Biochemist: The target is a DUF2004 domain-containing protein from Acinetobacter: MAISMHTRAAEKESQARNALFDAISFRNSFTQVVMQFIQHHLDTIPDAYWTAHFGSPKPSTEQIIDKLELDDHYALNADDLTDDEILFHENHLDFVLPADVSIYALCVSFENGKMYSISIAN

The starting minibinder is: REDRRPRIRLFQADDGRPSAIYINGRELEFVEIGDNYALVRDPRSGDYYWVFFSLENGLLHFKLVEVE

Structural biologist: All structures and binding outcomes discussed here are computed predictions, not measurements.

Biochemist: Does R5E+N57M+F62R improve affinity? In the binder's loops, Arg5 touches target Ile103 and Asn122, and Asn57 touches target His40, Asp43 and Thr44. Its strand residue Phe62 also meets Asn122.

Structural biologist: No, predicted affinity drops. The binder has no reliable placement, and I can't single out a substitution.

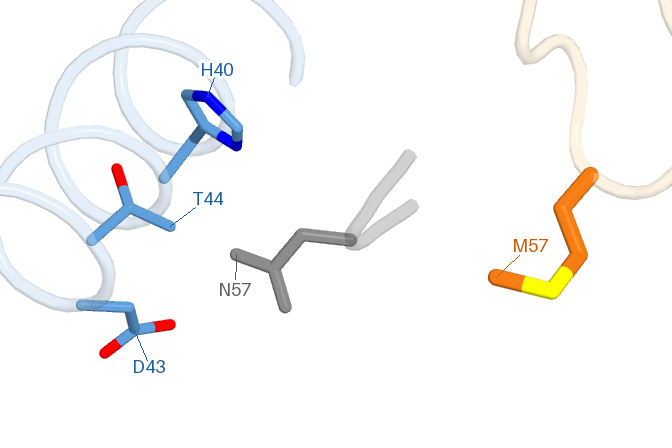
N57M overlaid on the earlier pose near target His40, Asp43 and Thr44, with the old side chain gray, the new orange and target residues blue. Each close-up shows one of several predicted models, with close polar atoms joined by dashes; the text follows the consensus of the predictions, so the two can differ.

Biochemist: Keep or cut R7F+I8R+Y22V? The binder's loop residue Arg7 forms salt bridges with target Asp71 and Asp94. On its strands, Ile8 pairs backbones with target Asn122, and Tyr22 rests against target Phe88.

Structural biologist: Cut; predicted binding worsens. No convincing complex emerges, possibly because the salt bridges are gone.

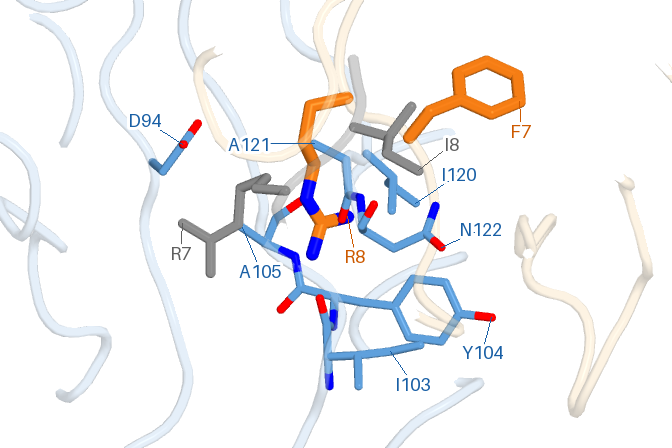
R7F and I8R overlaid on the earlier pose near target Asp94 and Asn122.

Biochemist: Is R7K+Y22N+N24W a gain, a loss or neutral? It also alters the binder's loop residue Asn24, which has a backbone hydrogen bond with target His89.

Structural biologist: A predicted loss, with the pose uncertain. Retaining a positive charge at position 7 isn't enough in this combination.

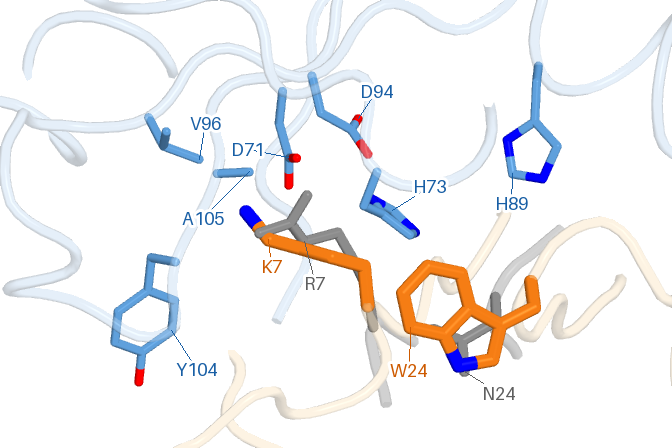
R7K and N24W overlaid on the earlier pose near target Asp71, His89 and Asp94.

Biochemist: Does R7I+R9D+L60M favour binding? On the binder's strands, Arg9 pairs with target Asp94 and touches Cys107 and Ala121, while Leu60 has a backbone hydrogen bond with target Asn122.

Structural biologist: It disfavours modelled binding. The pose is unresolved, but removing both arginines and adding a carboxylate plausibly suits this acidic patch poorly.

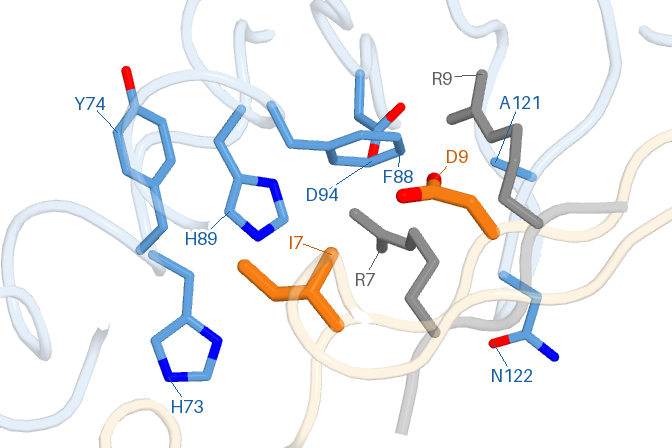
R7I and R9D with target Phe88, Asp94 and Ala121.

Biochemist: Does R9F alone, replacing that partner of target Asp94, raise affinity?

Structural biologist: No, computed affinity falls, without a dependable pose. Phenylalanine offers the aspartate neither charge nor a hydrogen bond, which may be why.

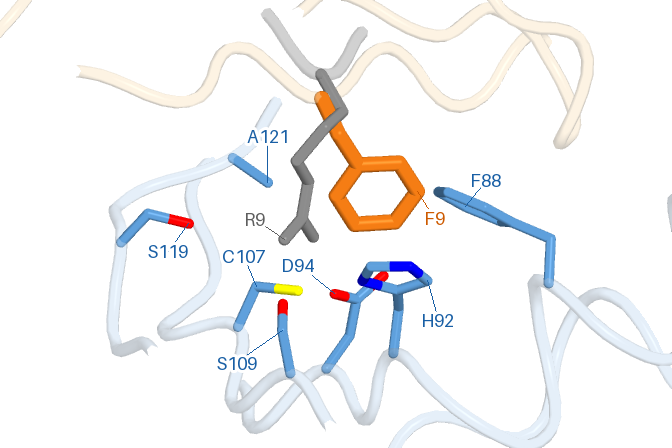
R9F with target Phe88, Asp94 and Cys107.

Biochemist: Your call on R44K? Binder Arg44, in a loop, makes a salt bridge with target Glu85.

Structural biologist: Indifferent; predicted binding is flat. Lysine only grazes target Asp80, but binder Arg26 still engages Glu85, perhaps making the lost bridge dispensable.

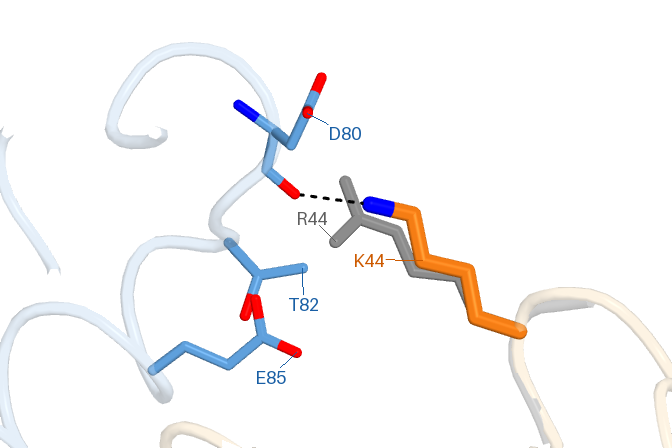
R44K with target Asp80 and Glu85.

Biochemist: How would you label R9H, at the arginine contacting target Asp94, Cys107 and Ala121?

Structural biologist: A large predicted gain, making this the best design so far. Histidine hydrogen-bonds to Asp94, keeps the other contacts and adds target Phe88. Its compact ring seems to combine packing with the polarity phenylalanine lacks.

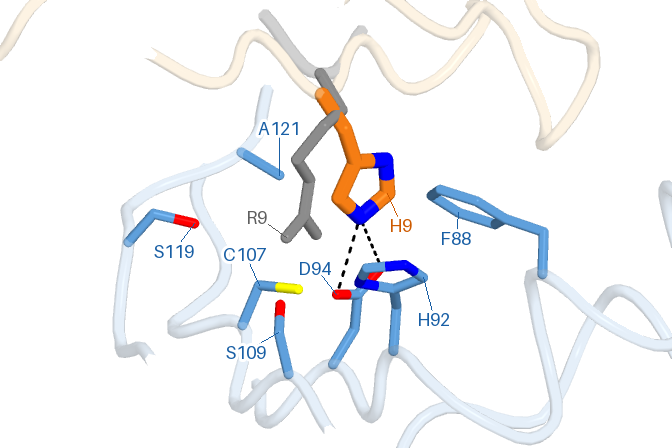
R9H with target Phe88, Asp94, Cys107 and Ala121.

Biochemist: With His9 carried forward, comment on L59Y. The binder's strand residue Leu59 nestles among target Gln36, His40, Tyr104 and Ile120.

Structural biologist: It disfavours predicted binding. Tyrosine loses the His40 contact, and nearby hydrogen bonds to the target disappear, suggesting that the larger ring fits awkwardly.

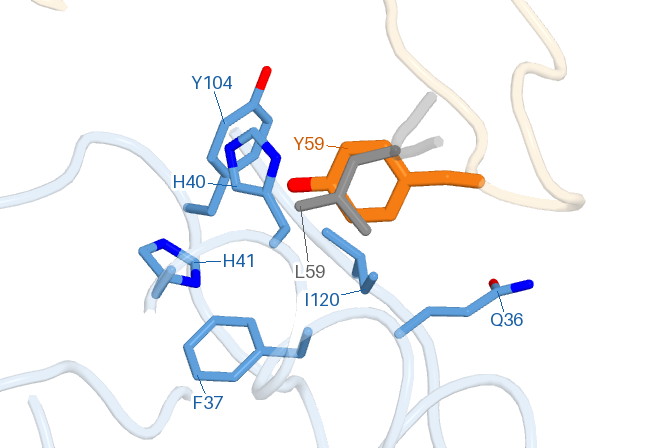
L59Y with target Gln36, His40, Tyr104 and Ile120.

Biochemist: Does I8F improve affinity? Binder Ile8 meets target Asn122 backbone to backbone.

Structural biologist: No, expected affinity drops. That bond survives, but binder Arg5 and Asn57 lose hydrogen bonds to target Asn122 and Asp43, respectively. The extra bulk may act indirectly.

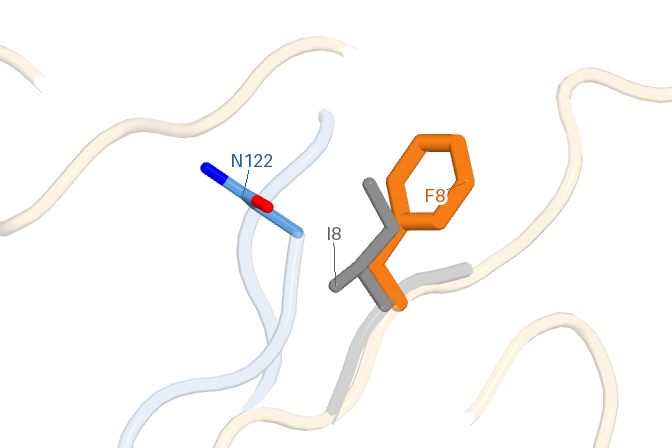
I8F with target Asn122.

Biochemist: Keep or cut R4P+H9Y+H61N? Besides His9, it changes the binder's loop residue Arg4, hydrogen-bonded to target His73, and its strand residue His61, which skims target Ile103, Tyr104 and Asn122.

Structural biologist: Cut; modelled binding worsens. Tyr9 retains histidine's partners and Asn61 hydrogen-bonds to Tyr104, but Pro4 lets go of His73. That loss or tyrosine's size could be responsible.

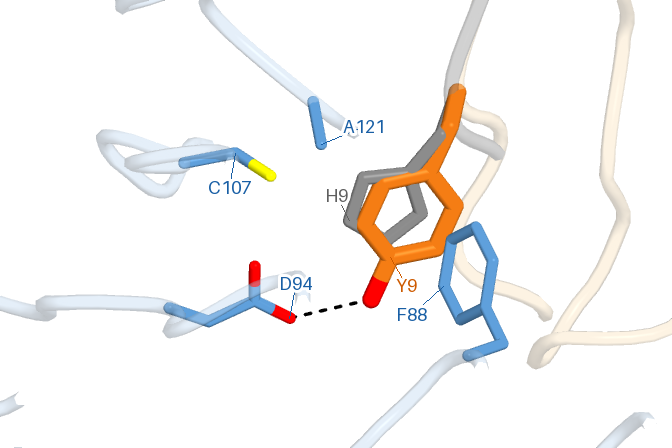
H9Y with target Phe88, Asp94, Cys107 and Ala121.

Biochemist: Classify F11S+Y22L+N24T. The binder's strand residues Phe11 and Tyr22 lie against target Phe88, with Phe11 also reaching target His92. Binder Asn24 brushes target His89.

Structural biologist: A large predicted loss. Thr24 settles against His89, but Ser11 has no lasting contact and Leu22 hardly reaches Phe88. Dismantling the aromatic cluster is the likely cost.

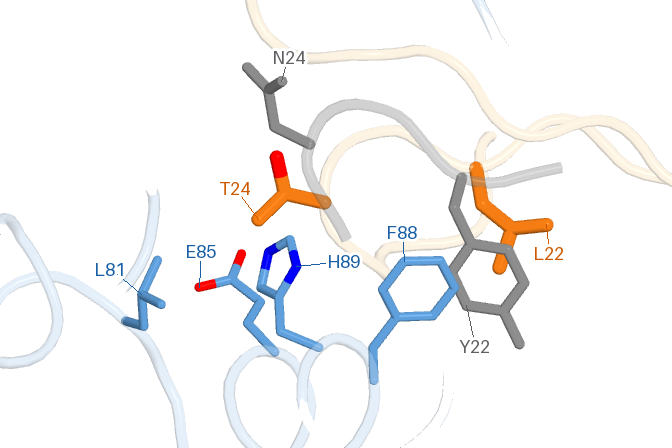
N24T and Y22L with target Phe88 and His89.

Biochemist: Does N57Q favour or disfavour binding? Binder Asn57 hydrogen-bonds to target Asp43 and touches Thr44.

Structural biologist: Neither, in the prediction. Glutamine keeps Thr44 and exchanges the Asp43 bond for a backbone hydrogen bond with target His40, apparently an even trade.

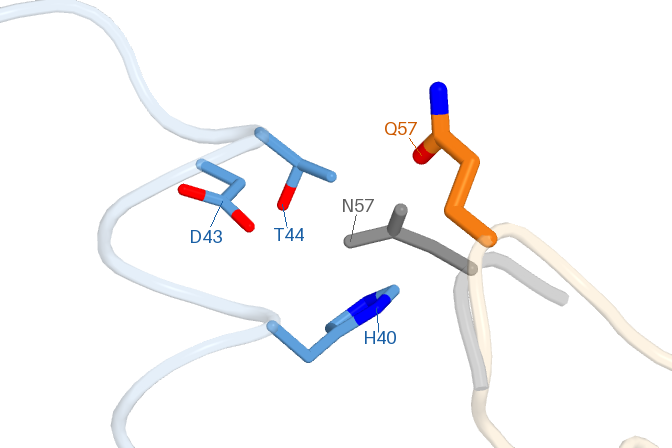
N57Q with target His40, Asp43 and Thr44.

Biochemist: Is affinity higher with R5I? Binder Arg5 leans on target Ile103 and hydrogen-bonds to Asn122.

Structural biologist: No, predicted affinity is steady. Isoleucine makes only glancing contact with Ile103, so the arginine's bonds appear to contribute little.

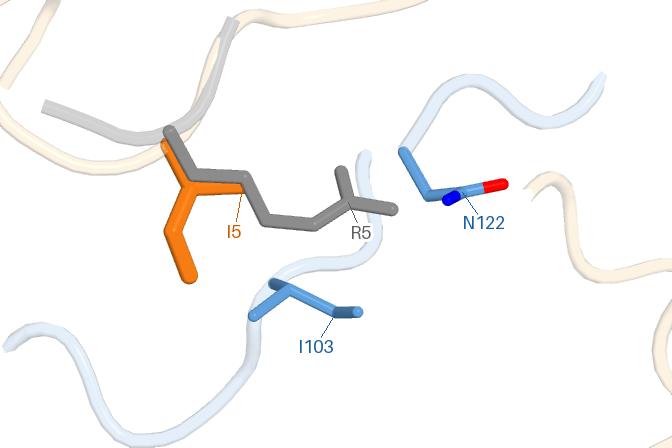
R5I with target Ile103 and Asn122.

Biochemist: Your call on G25H+L59S+F62T? The binder's loop residue Gly25 skims target Glu85, Phe88 and His89. Binder Leu59 sits against target Tyr104 and its neighbours, and binder Phe62 against target Asn122.

Structural biologist: Cut; computed binding is far worse. His25 adds packing and Thr62 hydrogen-bonds to Asn122, but Ser59 retains only target His40. Losing leucine's hydrophobic packing may dominate, though it isn't isolated here.

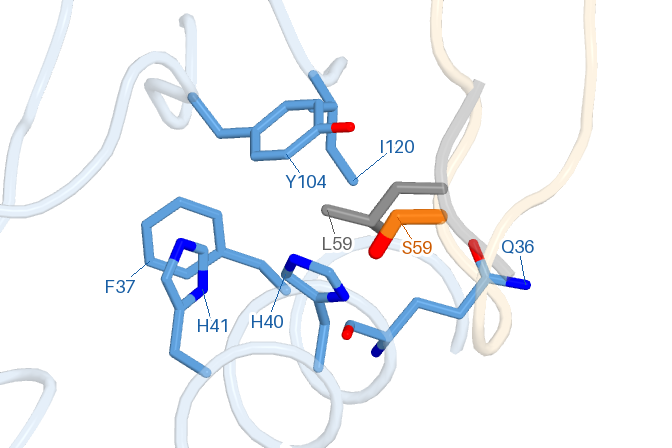
L59S with target Gln36, His40, Tyr104 and Ile120.

Biochemist: Gain, loss or neutral for R7D+F11W+L60M? Binder Arg7 bridges target Asp71 and Asp94, while binder Phe11 and Leu60 meet target Phe88 and Asn122, respectively.

Structural biologist: A large modelled loss, leaving no trustworthy pose. Repulsion between the new aspartate and the target's acids is plausible, but the other substitutions may contribute.

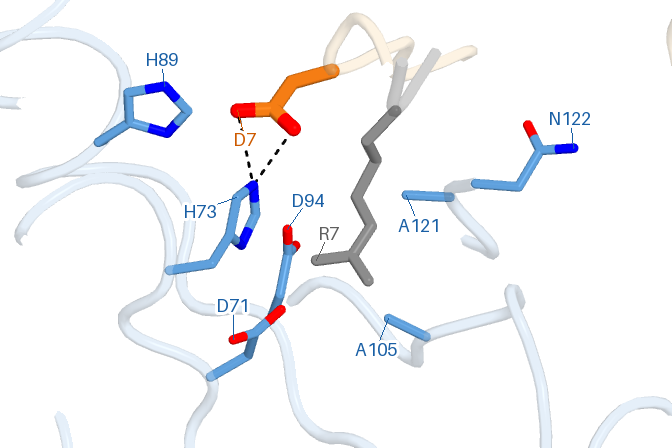
R7D with target Asp71 and Asp94.

Biochemist: Comment on R4P+H9Y+H61Q, again changing the binder residues beside target His73, Asp94 and Ile103.

Structural biologist: It disfavours predicted binding. Gln61 rests on Ile103, Tyr9 bonds to Asp94 and Pro4 stays disengaged. Both replacements for His61 give this outcome, casting suspicion on R4P or H9Y without separating them.

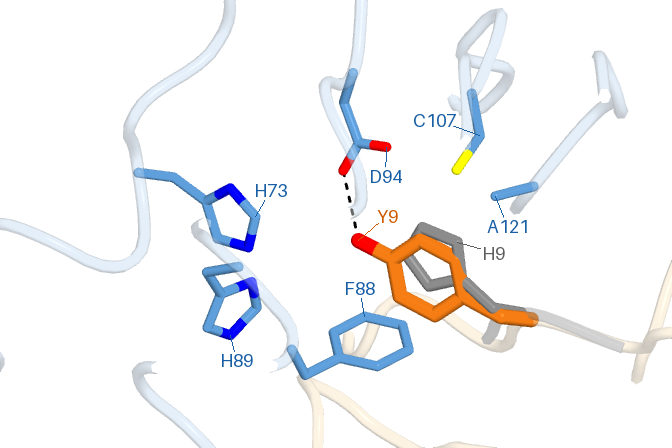
H9Y with target His73, Phe88 and Asp94.

Biochemist: Does Y22L alone, replacing the ring against target Phe88, improve affinity?

Structural biologist: No, computed affinity drops. Leucine still touches Phe88, so the contacts don't explain it, although a flat ring may match that surface better.

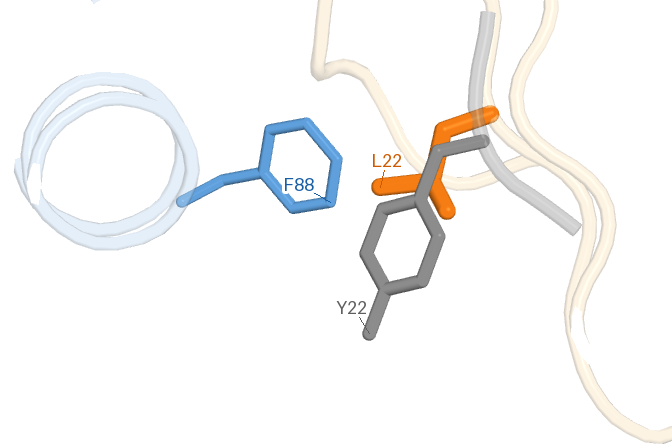
Y22L with target Phe88.

Biochemist: Keep or cut A38I? The binder's strand residue Ala38 has no persistent target contact.

Structural biologist: Indifferent; expected binding is flat, so alanine stays. Isoleucine doesn't engage the target either.

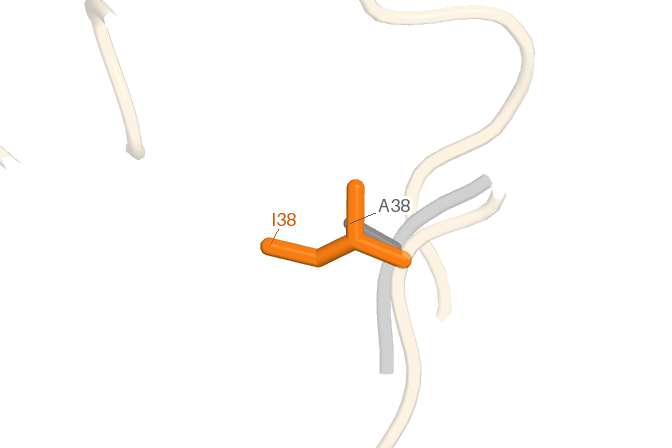
A38I, with no target residue close enough to draw.

Biochemist: Label I8L+N57H+F62L. Binder Ile8 and Phe62 make backbone hydrogen bonds with target Asn122, and binder Asn57 contacts target Asp43 and Thr44.

Structural biologist: A predicted gain, and all three are kept. Both leucines preserve the backbone bonds. His57 lies against target His40 and Thr44, with a backbone hydrogen bond to His40, and binder Leu59 now reaches target Phe37. Closer packing along that helix may help, but no single substitution can take the credit.

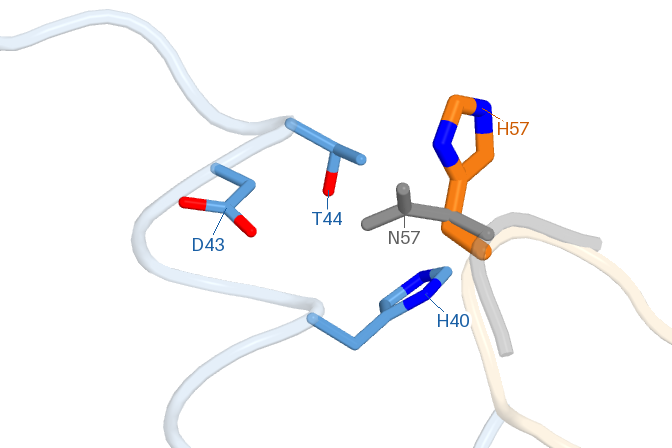
N57H with target His40, Asp43 and Thr44.

Biochemist: Which design is best overall?

Structural biologist: The one carrying I8L+R9H+N57H+F62L, predicted to bind far better than the start: REDRRPRLHLFQADDGRPSAIYINGRELEFVEIGDNYALVRDPRSGDYYWVFFSLEHGLLHLKLVEVE

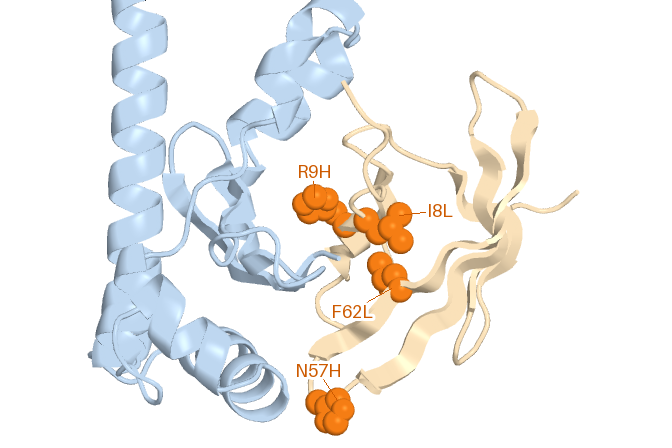
The final complex, with the target pale blue, the binder pale orange and side chains that differ from the start as orange spheres.

Biochemist: What does this target want from a binder?

Structural biologist: The predictions most clearly favour histidine at binder position 9, a small polar ring that bonds to target Asp94 while touching Phe88. They favour aromatic Tyr22, and probably Phe11, around that same phenylalanine, and leucine at 59 against target Phe37, Tyr104 and Ile120. Arg7 appears important for pairing with the target's aspartates, though it never changes alone. Positions 8 and 62 hold target Asn122 through backbone bonds, and leucines there do well together with His57. Positions 5, 38 and 44 tolerate the substitutions tried.

The predictions argue against phenylalanine at 8 or 9, leucine at 22 and tyrosine at 59. Less directly, they warn against acids facing the target's aspartates and small polar side chains at 11 or 59.